The target is a plasmid stabilization protein from Collinsella.

Target sequence: MAYRVYFANSVLDFIDEHVTSERVFERIEAYRELLESYPYLGAAYDPEYAAAQPPIPCRRLPIPDTPFTMYYAVDDEAQAVNVFYLDFSAANPRYRFRYLD

Starting nanobody, numbered sequentially like the target: QVQLVESGGGLVQAGGSLRLSCTASGRTISDFNMAWFRQAPGKERDRVSAILAKTSFEWYHDSVKGRFTISRDNAKNTVYLQMNSLKPEDTAVYYCAAAPRGSVRSSDDYDYWGQGTQVTVSS

In silico complex, binder last:
């Protein structure tokens, strides 16, 4: 029924290093909770975007009122959402997906 | 100073369930990144699951995803590990650990440890 949302180690490290505001923590948590019910909330990542190829087919979700974008894969068989990347929304795409587990 | 005490370990048959508890005293558990580790005889301690301070952001080792659930009850100052569909390979001493904010990937990153609770899964 509801999906389980998992975070890669590298995403947890990113949050611990770069997210210092309780308000931003709460925004990320709110969107984590939304993904439990709405795993397709983010937009499908363009598989033809040559500058930044993801390691797996994924979706992107800019988190409103924060500087961050969440990247995640949906596994419908496992009813799981795997958040494998989080980065500044303004970051240069040529470096996207450089820090993975 | 914080002290961590695990409970809920025991002997269970394969396919069974156990819930481990880790109760903290001294300081509020929500201020810490919390993790469960396990160590089988002759093996290194492996991180099983983690939950970031002040959040519900959860991490799981691949071998336990879908079977184990970490949670925190701030009112009881307690972290839980719900273990379902247990396998003989899950047999180990399980330790609760706490760290202030920072990188928390290895056992060396954790400042506070419980005494451990034995989980034995028979076939």
């Amino acid at each position: 029924m509801a999906y389980r949302v998992y975070f890669a180690n590298s995403v947890l490290d990113f949050i611990d290093e770069h997210v210092t505001s309780e308000r931003v923590f709460e925004r990320i948590e709110a969107y984590r909770e939304l993904l439990e019910s709405y795993p397709y909330l983010g937009a499908a990542y363009d598989p033809e975007y040559a500058a930044a190829q993801p390691p797996i087919p994924c979706r992107r979700l800019p988190i409103p009122d924060t500087p961050f974008t969440m990247y995640y894969a949906v596994d419908d068989e496992a009813q799981a959402v795997n958040v494998f990347y989080l980065d500044f929304s303004a970051a240069n795409p040529r470096y996207r997906f450089r820090y993975l587990d | 100073q914080v002290q961590l005490v695990e409970s809920g370990g025991g002997l269970v048959q394969a396919g069974g369930s156990l819930r481990l508890s880790c109760t903290a005293s001294g300081r509020t558990i929500s201020d810490f990144n919390m993790a469960w580790f396990r160590q089988a005889p002759g093996k290194e301690r492996d991180r099983v699951s983690a939950i970031l301070a002040k959040t519900s952001f959860e991490w799981y080792h691949d071998s336990v995803k879908g079977r184990f659930t970490i949670s925190r009850d701030n009112a009881k100052n307690t972290v839980y590990l719900q273990m379902n569909s247990l396998k003989p390979e899950d047999t180990a001493v399980y330790y609760c650990a706490a760290a202030p904010r920072g990188s928390v990937r290895s056992s060396d990153d954790y400042d506070y440890w419980g005494q451990g609770t034995q989980v034995t899964v028979s076939s």

All structures and binding changes here are computational predictions that no measurement has confirmed.

Round 1 makes the nanobody substitution Thr55→Tyr in CDR2, and predicted binding is much stronger. The starting design has no reliable docking arrangement, whereas Tyr55 lies against the target's helical Phe25, Glu26 and Glu29 and hydrogen-bonds to its Glu22. A broad ring tipped with a hydroxyl probably covers this surface in a way that short threonine cannot. This design becomes the current lead.

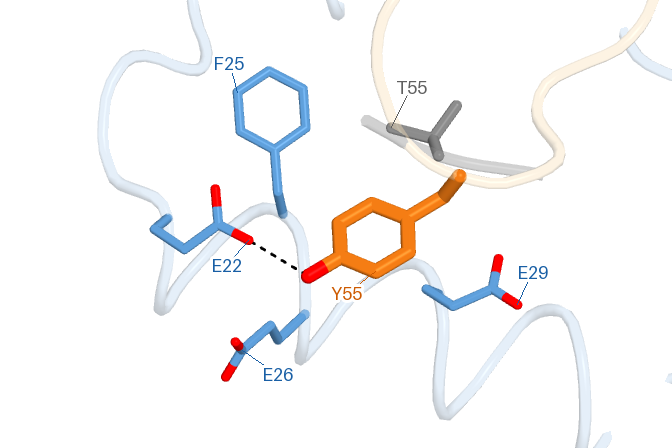
Thr55→Tyr beside target Glu22, Phe25, Glu26 and Glu29, with the old side chain gray, the new one orange and target residues blue. Dashes in these pictures mark polar contacts in a single prediction; the description keeps to bonds found in a majority of the models.

Round 2 pairs Leu52→Ile with Phe57→Tyr in CDR2 and is expected to reduce affinity sharply. In the current lead, Leu52 rests on target Leu12 and Ile15, while Phe57 sits among target Phe7, Ile15, Ile28, Glu29 and Arg32. The variant has no dependable binding mode. This largely hydrophobic patch may tolerate altered branching or an added hydroxyl poorly, though either substitution could be responsible.

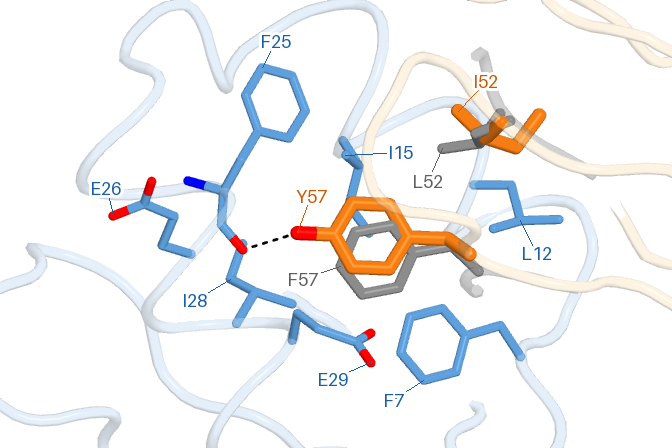
Leu52→Ile and Phe57→Tyr near target Phe7, Leu12, Ile15 and Ile28.

With Asn33→Arg in CDR1 and Tyr55→Asn, round 3 gives weaker predicted binding. Asn33 hydrogen-bonds to target Asp16; arginine instead forms salt bridges with Asp13 and Asp16 and engages Leu12. Asn55, however, makes no lasting contact, and the backbone of nanobody Gly102 loses its bond to Asp16. The new charge pairs apparently fail to make up for these losses.

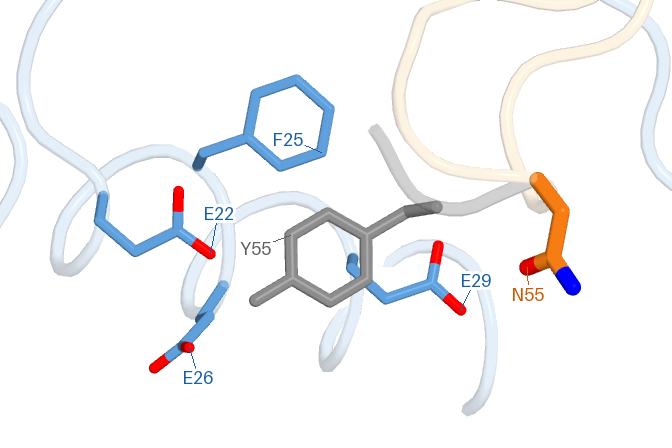
Tyr55→Asn with target Glu22, Phe25, Glu26 and Glu29.

Round 4 tries Trp59→Asn in CDR2, which is predicted to be strongly deleterious. Tryptophan covers the target's Ala8, Asn9 and Leu12. Asparagine keeps Leu12 and hydrogen-bonds to Asn9, but nanobody Glu58 loses its backbone pairing with target Phe7, and Tyr55 leaves target Glu29. The bulky indole may therefore help seat the whole loop.

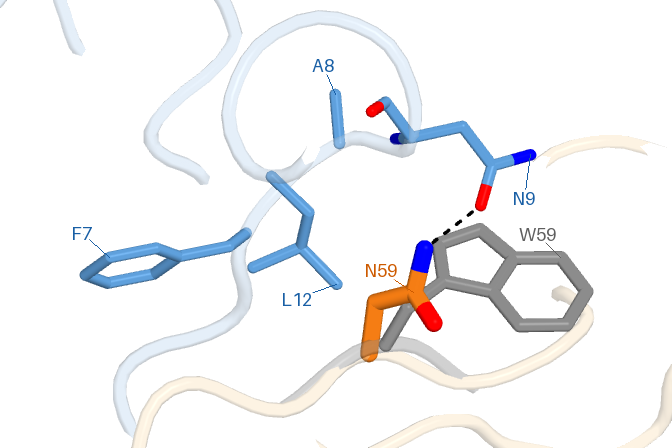
Trp59→Asn with target Phe7, Ala8, Asn9 and Leu12.

Round 5 combines Tyr55→Phe and Ser56→Trp, and predicted binding is far weaker. Phenylalanine lacks the hydroxyl that bonds to target Glu22, and tryptophan adds bulk where serine only grazes target Phe7, Glu29 and Arg32. Crowding is plausible, but no credible complex emerges in which to check it.

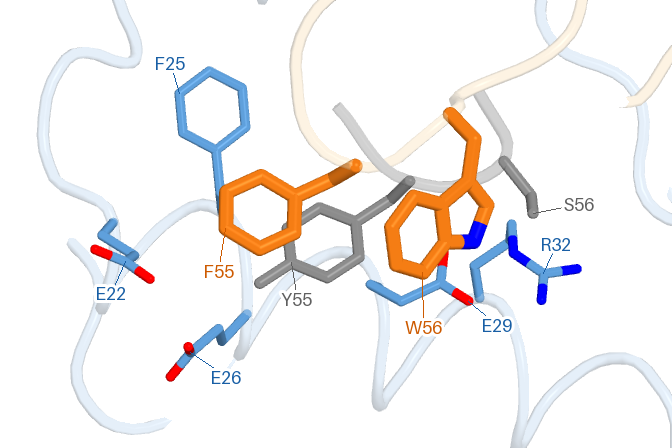
Tyr55→Phe and Ser56→Trp near target Glu22, Phe25, Glu29 and Arg32.

Tyr55→Gln, alone in round 6, is expected to reduce affinity greatly. Glutamine could in principle donate a hydrogen bond to target Glu22, yet the nanobody no longer docks convincingly. Polarity seems insufficient without a ring to lay against the target's Phe25.

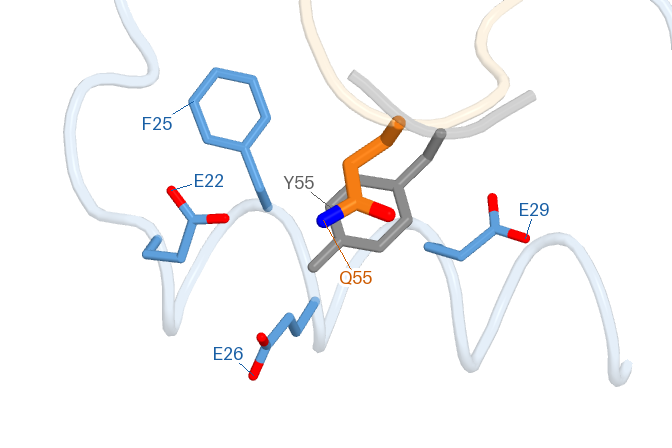
Tyr55→Gln with target Glu22, Phe25, Glu26 and Glu29.

Round 7 introduces Asn33→Met and, in CDR3, Arg105→Leu, a pair predicted to be highly deleterious. Asn33 had bonded to target Asp16, while Arg105 had touched target Asn9 and Ser10 and formed salt bridges with Asp13 and Asp101. Neither hydrophobic replacement can serve these acidic partners, which may explain why the variant finds no reliable placement.

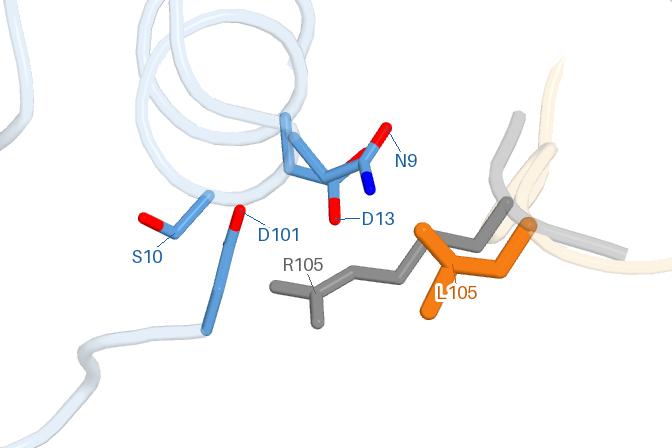
Arg105→Leu overlaid on the earlier design's pose, with target Asn9, Ser10, Asp13 and Asp101.

In round 8, Glu58→Thr in CDR2 and Val104→Arg in CDR3 are together expected to enhance affinity. Position 58 keeps its backbone bond to target Phe7. Val104 only brushed target Asp13, and Arg104 has no persistent partner, but neighboring Ser103 gains contact with target Leu12 and a hydrogen bond to Asp13. A more positive nanobody may suit this acidic surface, although neither substitution can be credited alone. Both enter the current lead.

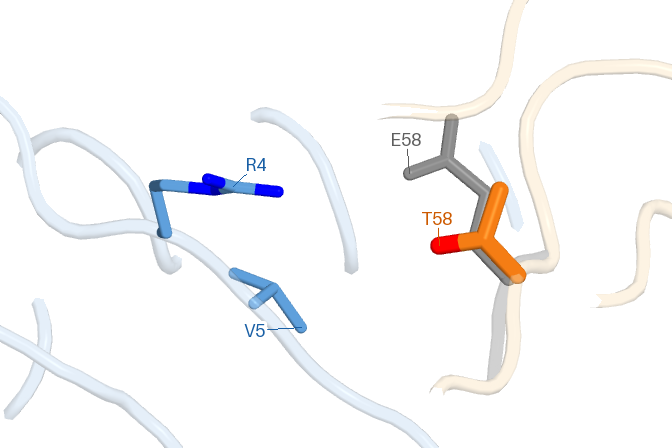
Glu58→Thr near target Arg4 and Val5.

Round 9 brings Asn33→Val with Phe57→Leu, and predicted binding is much weaker, with no trustworthy complex. Valine cannot reproduce the hydrogen bond to target Asp16. Leucine stays hydrophobic but may fill the space among target Phe7, Ile15 and Ile28 less well than a flat ring. Their separate effects are unknown.

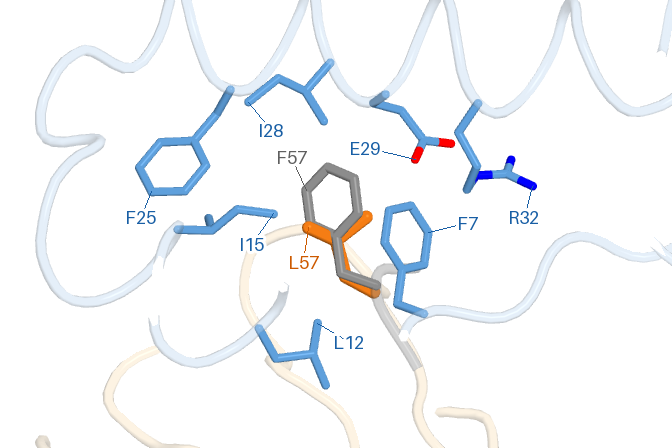
Phe57→Leu among target Phe7, Ile15, Ile28, Glu29 and Arg32.

Round 10 places Ala99→Arg and Ser103→Arg in CDR3, and predicted binding is stronger. Arg99 just reaches target Asp13, which alanine did not, while Arg103 gives up serine's bonds to Asp13 and Asp16 and merely skims the latter.

Elsewhere, Arg104 gains a salt bridge with target Glu17, and the backbone of framework Gly66 bonds to target Tyr6. Thr58 loses its backbone bond to Phe7, and Arg105 its contact with Asn9 and salt bridge with Asp13. The benefit may come from overall charge and repositioning, since the new arginines' own contacts do not explain it. Both are carried into the current lead.

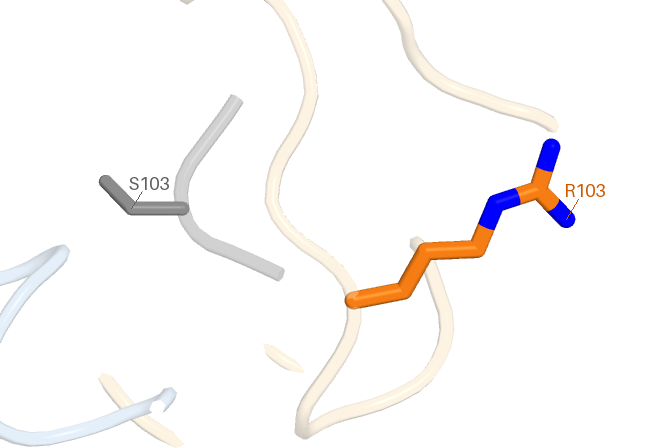
Ser103→Arg with the old binder overlaid on the new pose and no target residue close enough to draw.

Round 11 tests Ala50→Asn and Ser56→Thr in CDR2, which are predicted to be neutral together. Position 50 still only grazes target Leu12, and position 56 stays in light contact with Glu29 and Arg32, now also with Phe7. Nanobody Trp59 gains contact with Leu12 and Ser107 a bond to Asn9, to no evident advantage. The current lead stays.

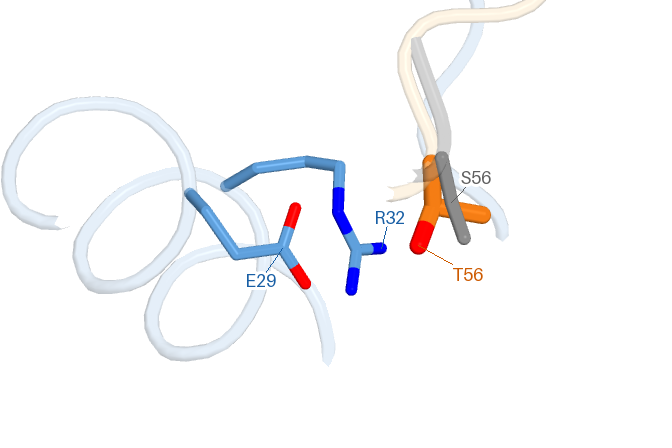
Ser56→Thr near target Glu29 and Arg32.

Tyr55→Ile, in round 12, is expected to reduce affinity substantially. Isoleucine still touches target Phe25 but loses Glu26, Glu29 and the hydrogen bond to Glu22. Hydrophobicity alone appears no better a replacement for tyrosine than polarity alone.

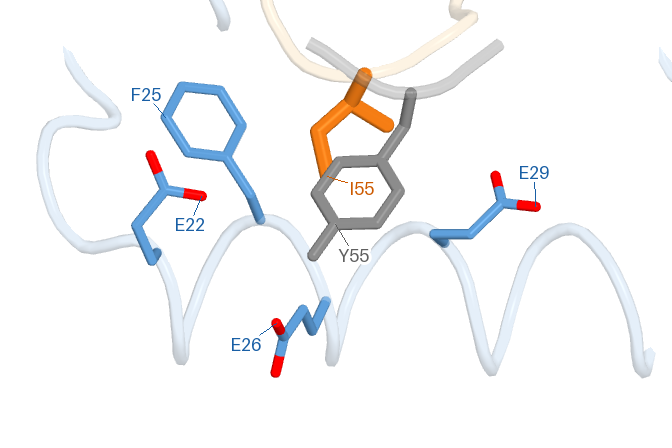
Tyr55→Ile with target Glu22, Phe25, Glu26 and Glu29.

For Thr58→Leu with Arg99→Asn in round 13, predicted binding is far weaker. Leu58 restores the backbone bond to target Phe7, while Asn99 loses the faint contact with Asp13. Nanobody Ser56 and Phe57 engage target Arg32, but Leu52 leaves Asp16, Lys54 leaves Phe25, and Gly66 loses its bond to Tyr6. A shifted fit, the lost charge or both may be responsible.

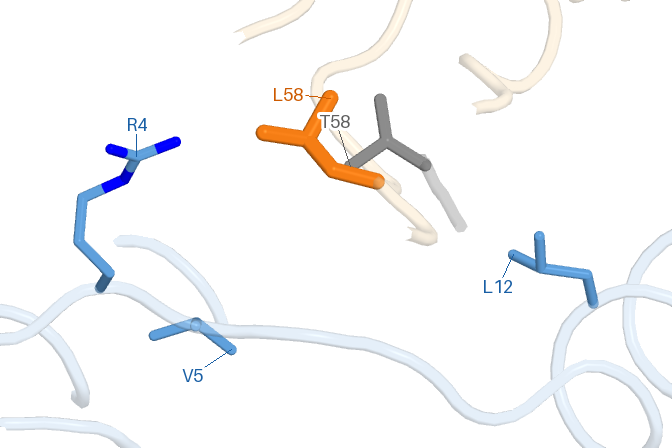
Thr58→Leu near target Arg4, Val5 and Leu12.

Round 14 makes Phe57→Thr alone, and it is predicted to be deleterious. Threonine touches target Phe7 and Leu12 but abandons Ile15, Phe25, Ile28 and Glu29. Nanobody Lys54 and Tyr55 both lose their bonds to target Glu22, with Tyr55 turning to the backbone of Val19 and Ser21. The ring at 57 seems both to fill the hydrophobic patch and to position its neighbors.

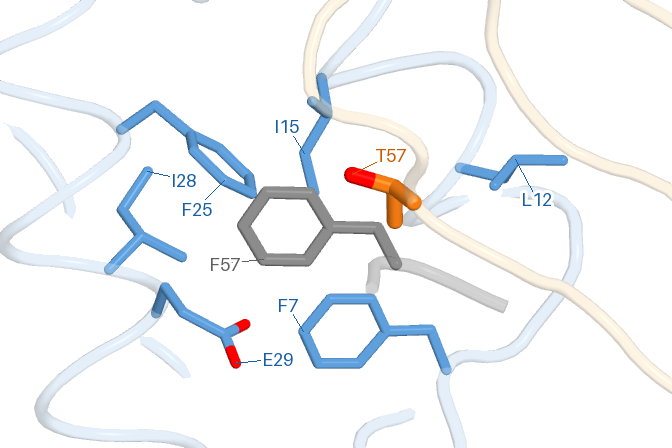
Phe57→Thr among target Phe7, Leu12, Ile15, Phe25, Ile28 and Glu29.

Round 15 combines Ala50→Gly and Arg104→Thr, which are expected to reduce affinity markedly. Glycine remains marginally in touch with target Leu12. Thr104 keeps contact with target Asp13 but cannot form the salt bridge to Glu17. Framework Tyr60 and Phe68 also lose hydrogen bonds to target Arg4. The missing charge is a reasonable suspect, though glycine could also loosen the base of CDR2.

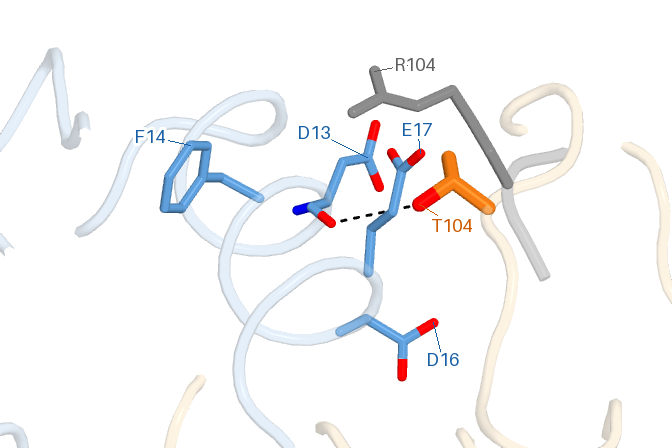
Arg104→Thr with target Asp13, Phe14, Asp16 and Glu17.

Asn33→Lys and Thr58→Phe follow in round 16, with much weaker predicted binding. Lys33 trades the bond to target Asp16 for a salt bridge with Asp13, a hydrogen bond to Asn9 and contact with Leu12. Phe58 rests on target Tyr6 and pairs with the Phe7 backbone. Meanwhile, framework Arg47 and Gly66 lose their bonds to Asn9 and Tyr6, and Lys54 leaves Phe25. Attractive local contacts may be coming at the expense of the wider fit.

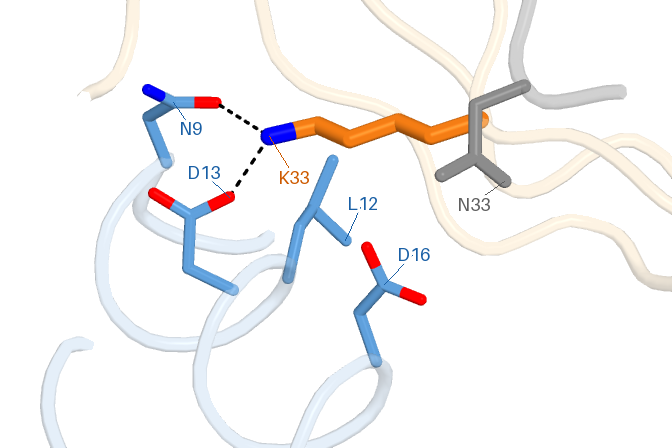
Asn33→Lys with target Asn9, Leu12, Asp13 and Asp16.

Round 17 joins Tyr55→Phe to the reversion Thr58→Glu, and the pair is predicted to be deleterious. Phe55 preserves the packing against target Phe25, Glu26 and Glu29 but has no bond to Glu22. Glu58, like threonine, contacts the target only lightly. The tyrosine hydroxyl may well matter, but the restored negative charge could also contribute.

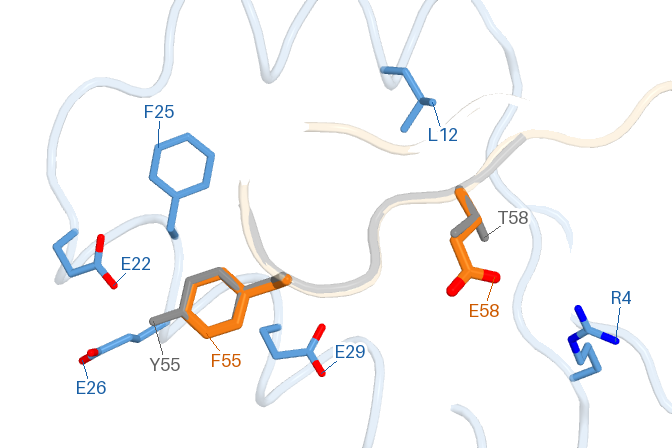
Tyr55→Phe and Thr58→Glu with target Arg4, Leu12, Glu22, Phe25, Glu26 and Glu29.

In round 18, Tyr55→Asp with Arg104→Trp is expected to reduce affinity severely. Asp55 holds no steady contact and is probably repelled by the target's glutamates. Trp104 touches and hydrogen-bonds to target Asp13 but forfeits the Glu17 salt bridge. A new bond from nanobody Ser56 to target Glu29 evidently does not compensate.

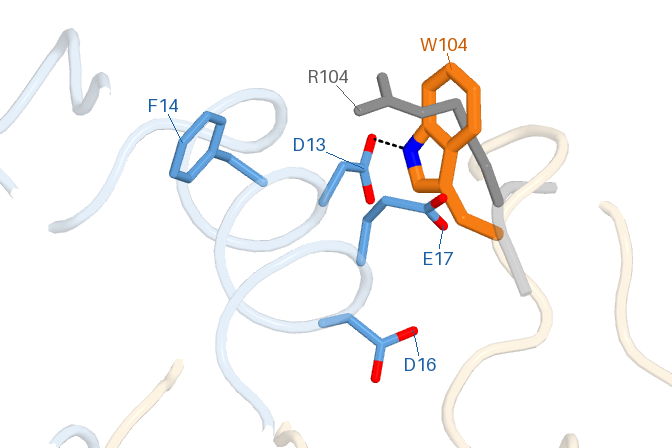
Arg104→Trp with target Asp13, Phe14, Asp16 and Glu17.

Round 19 couples Asn33→His with Phe57→Thr, and predicted binding is far weaker, with no convincing docked structure. The substitutions replace the hydrogen-bond partner of target Asp16 and the ring on the hydrophobic patch. Phe57→Thr alone carried a smaller predicted penalty in round 14, so histidine appears to add harm of its own in this background.

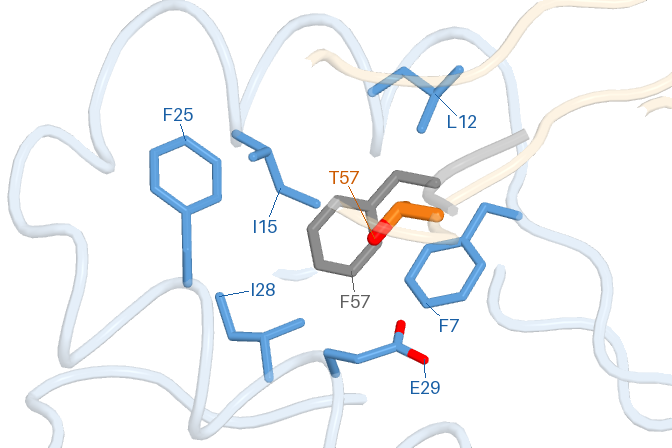
Phe57→Thr with target Phe7, Leu12, Ile15, Phe25, Ile28 and Glu29.

The best design overall comes from round 10 and carries Thr55→Tyr, Glu58→Thr, Ala99→Arg, Ser103→Arg and Val104→Arg. Its predicted binding is much stronger than the starting nanobody's, although confidence in the modelled interface is only moderate.

Final sequence: QVQLVESGGGLVQAGGSLRLSCTASGRTISDFNMAWFRQAPGKERDRVSAILAKYSFTWYHDSVKGRFTISRDNAKNTVYLQMNSLKPEDTAVYYCAARPRGRRRSSDDYDYWGQGTQVTVSS

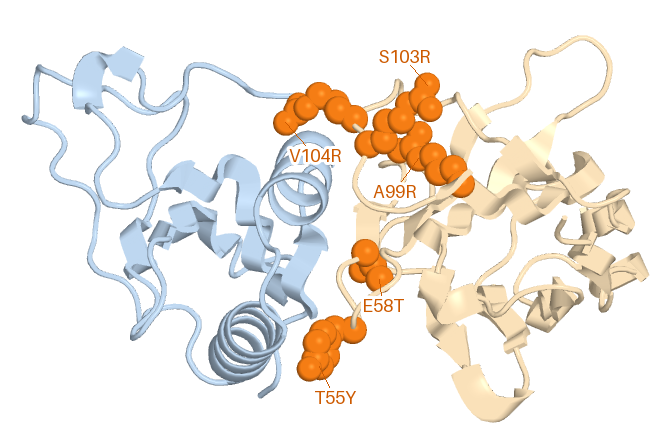
The final complex, with the target pale blue, the nanobody pale orange and side chains that differ from the start as orange spheres.

The predictions favor a binder built around the aromatic residues of CDR2. The best evidence is for Tyr55, with its ring against target Phe25 and its hydroxyl bonded to Glu22, alongside the salt bridge from Lys54. They also favor Phe57 on the patch around target Phe7, Ile15 and Ile28, and Trp59 over Ala8 and Asn9. Leu52 extends the hydrophobic contact to Leu12, while framework residues hydrogen-bond to the target's Arg4, Tyr6 and Asn9.

Facing the target's acidic Asp13, Asp16 and Glu17, the models prefer a positively charged CDR3, including Arg104, and the small polar Asn33, though this evidence comes from paired substitutions. They argue against smaller, nonaromatic residues at 55, 57 and 59 and, less certainly, against removing CDR3 arginines, replacing Asn33 or putting large hydrophobic side chains at 56 or 58.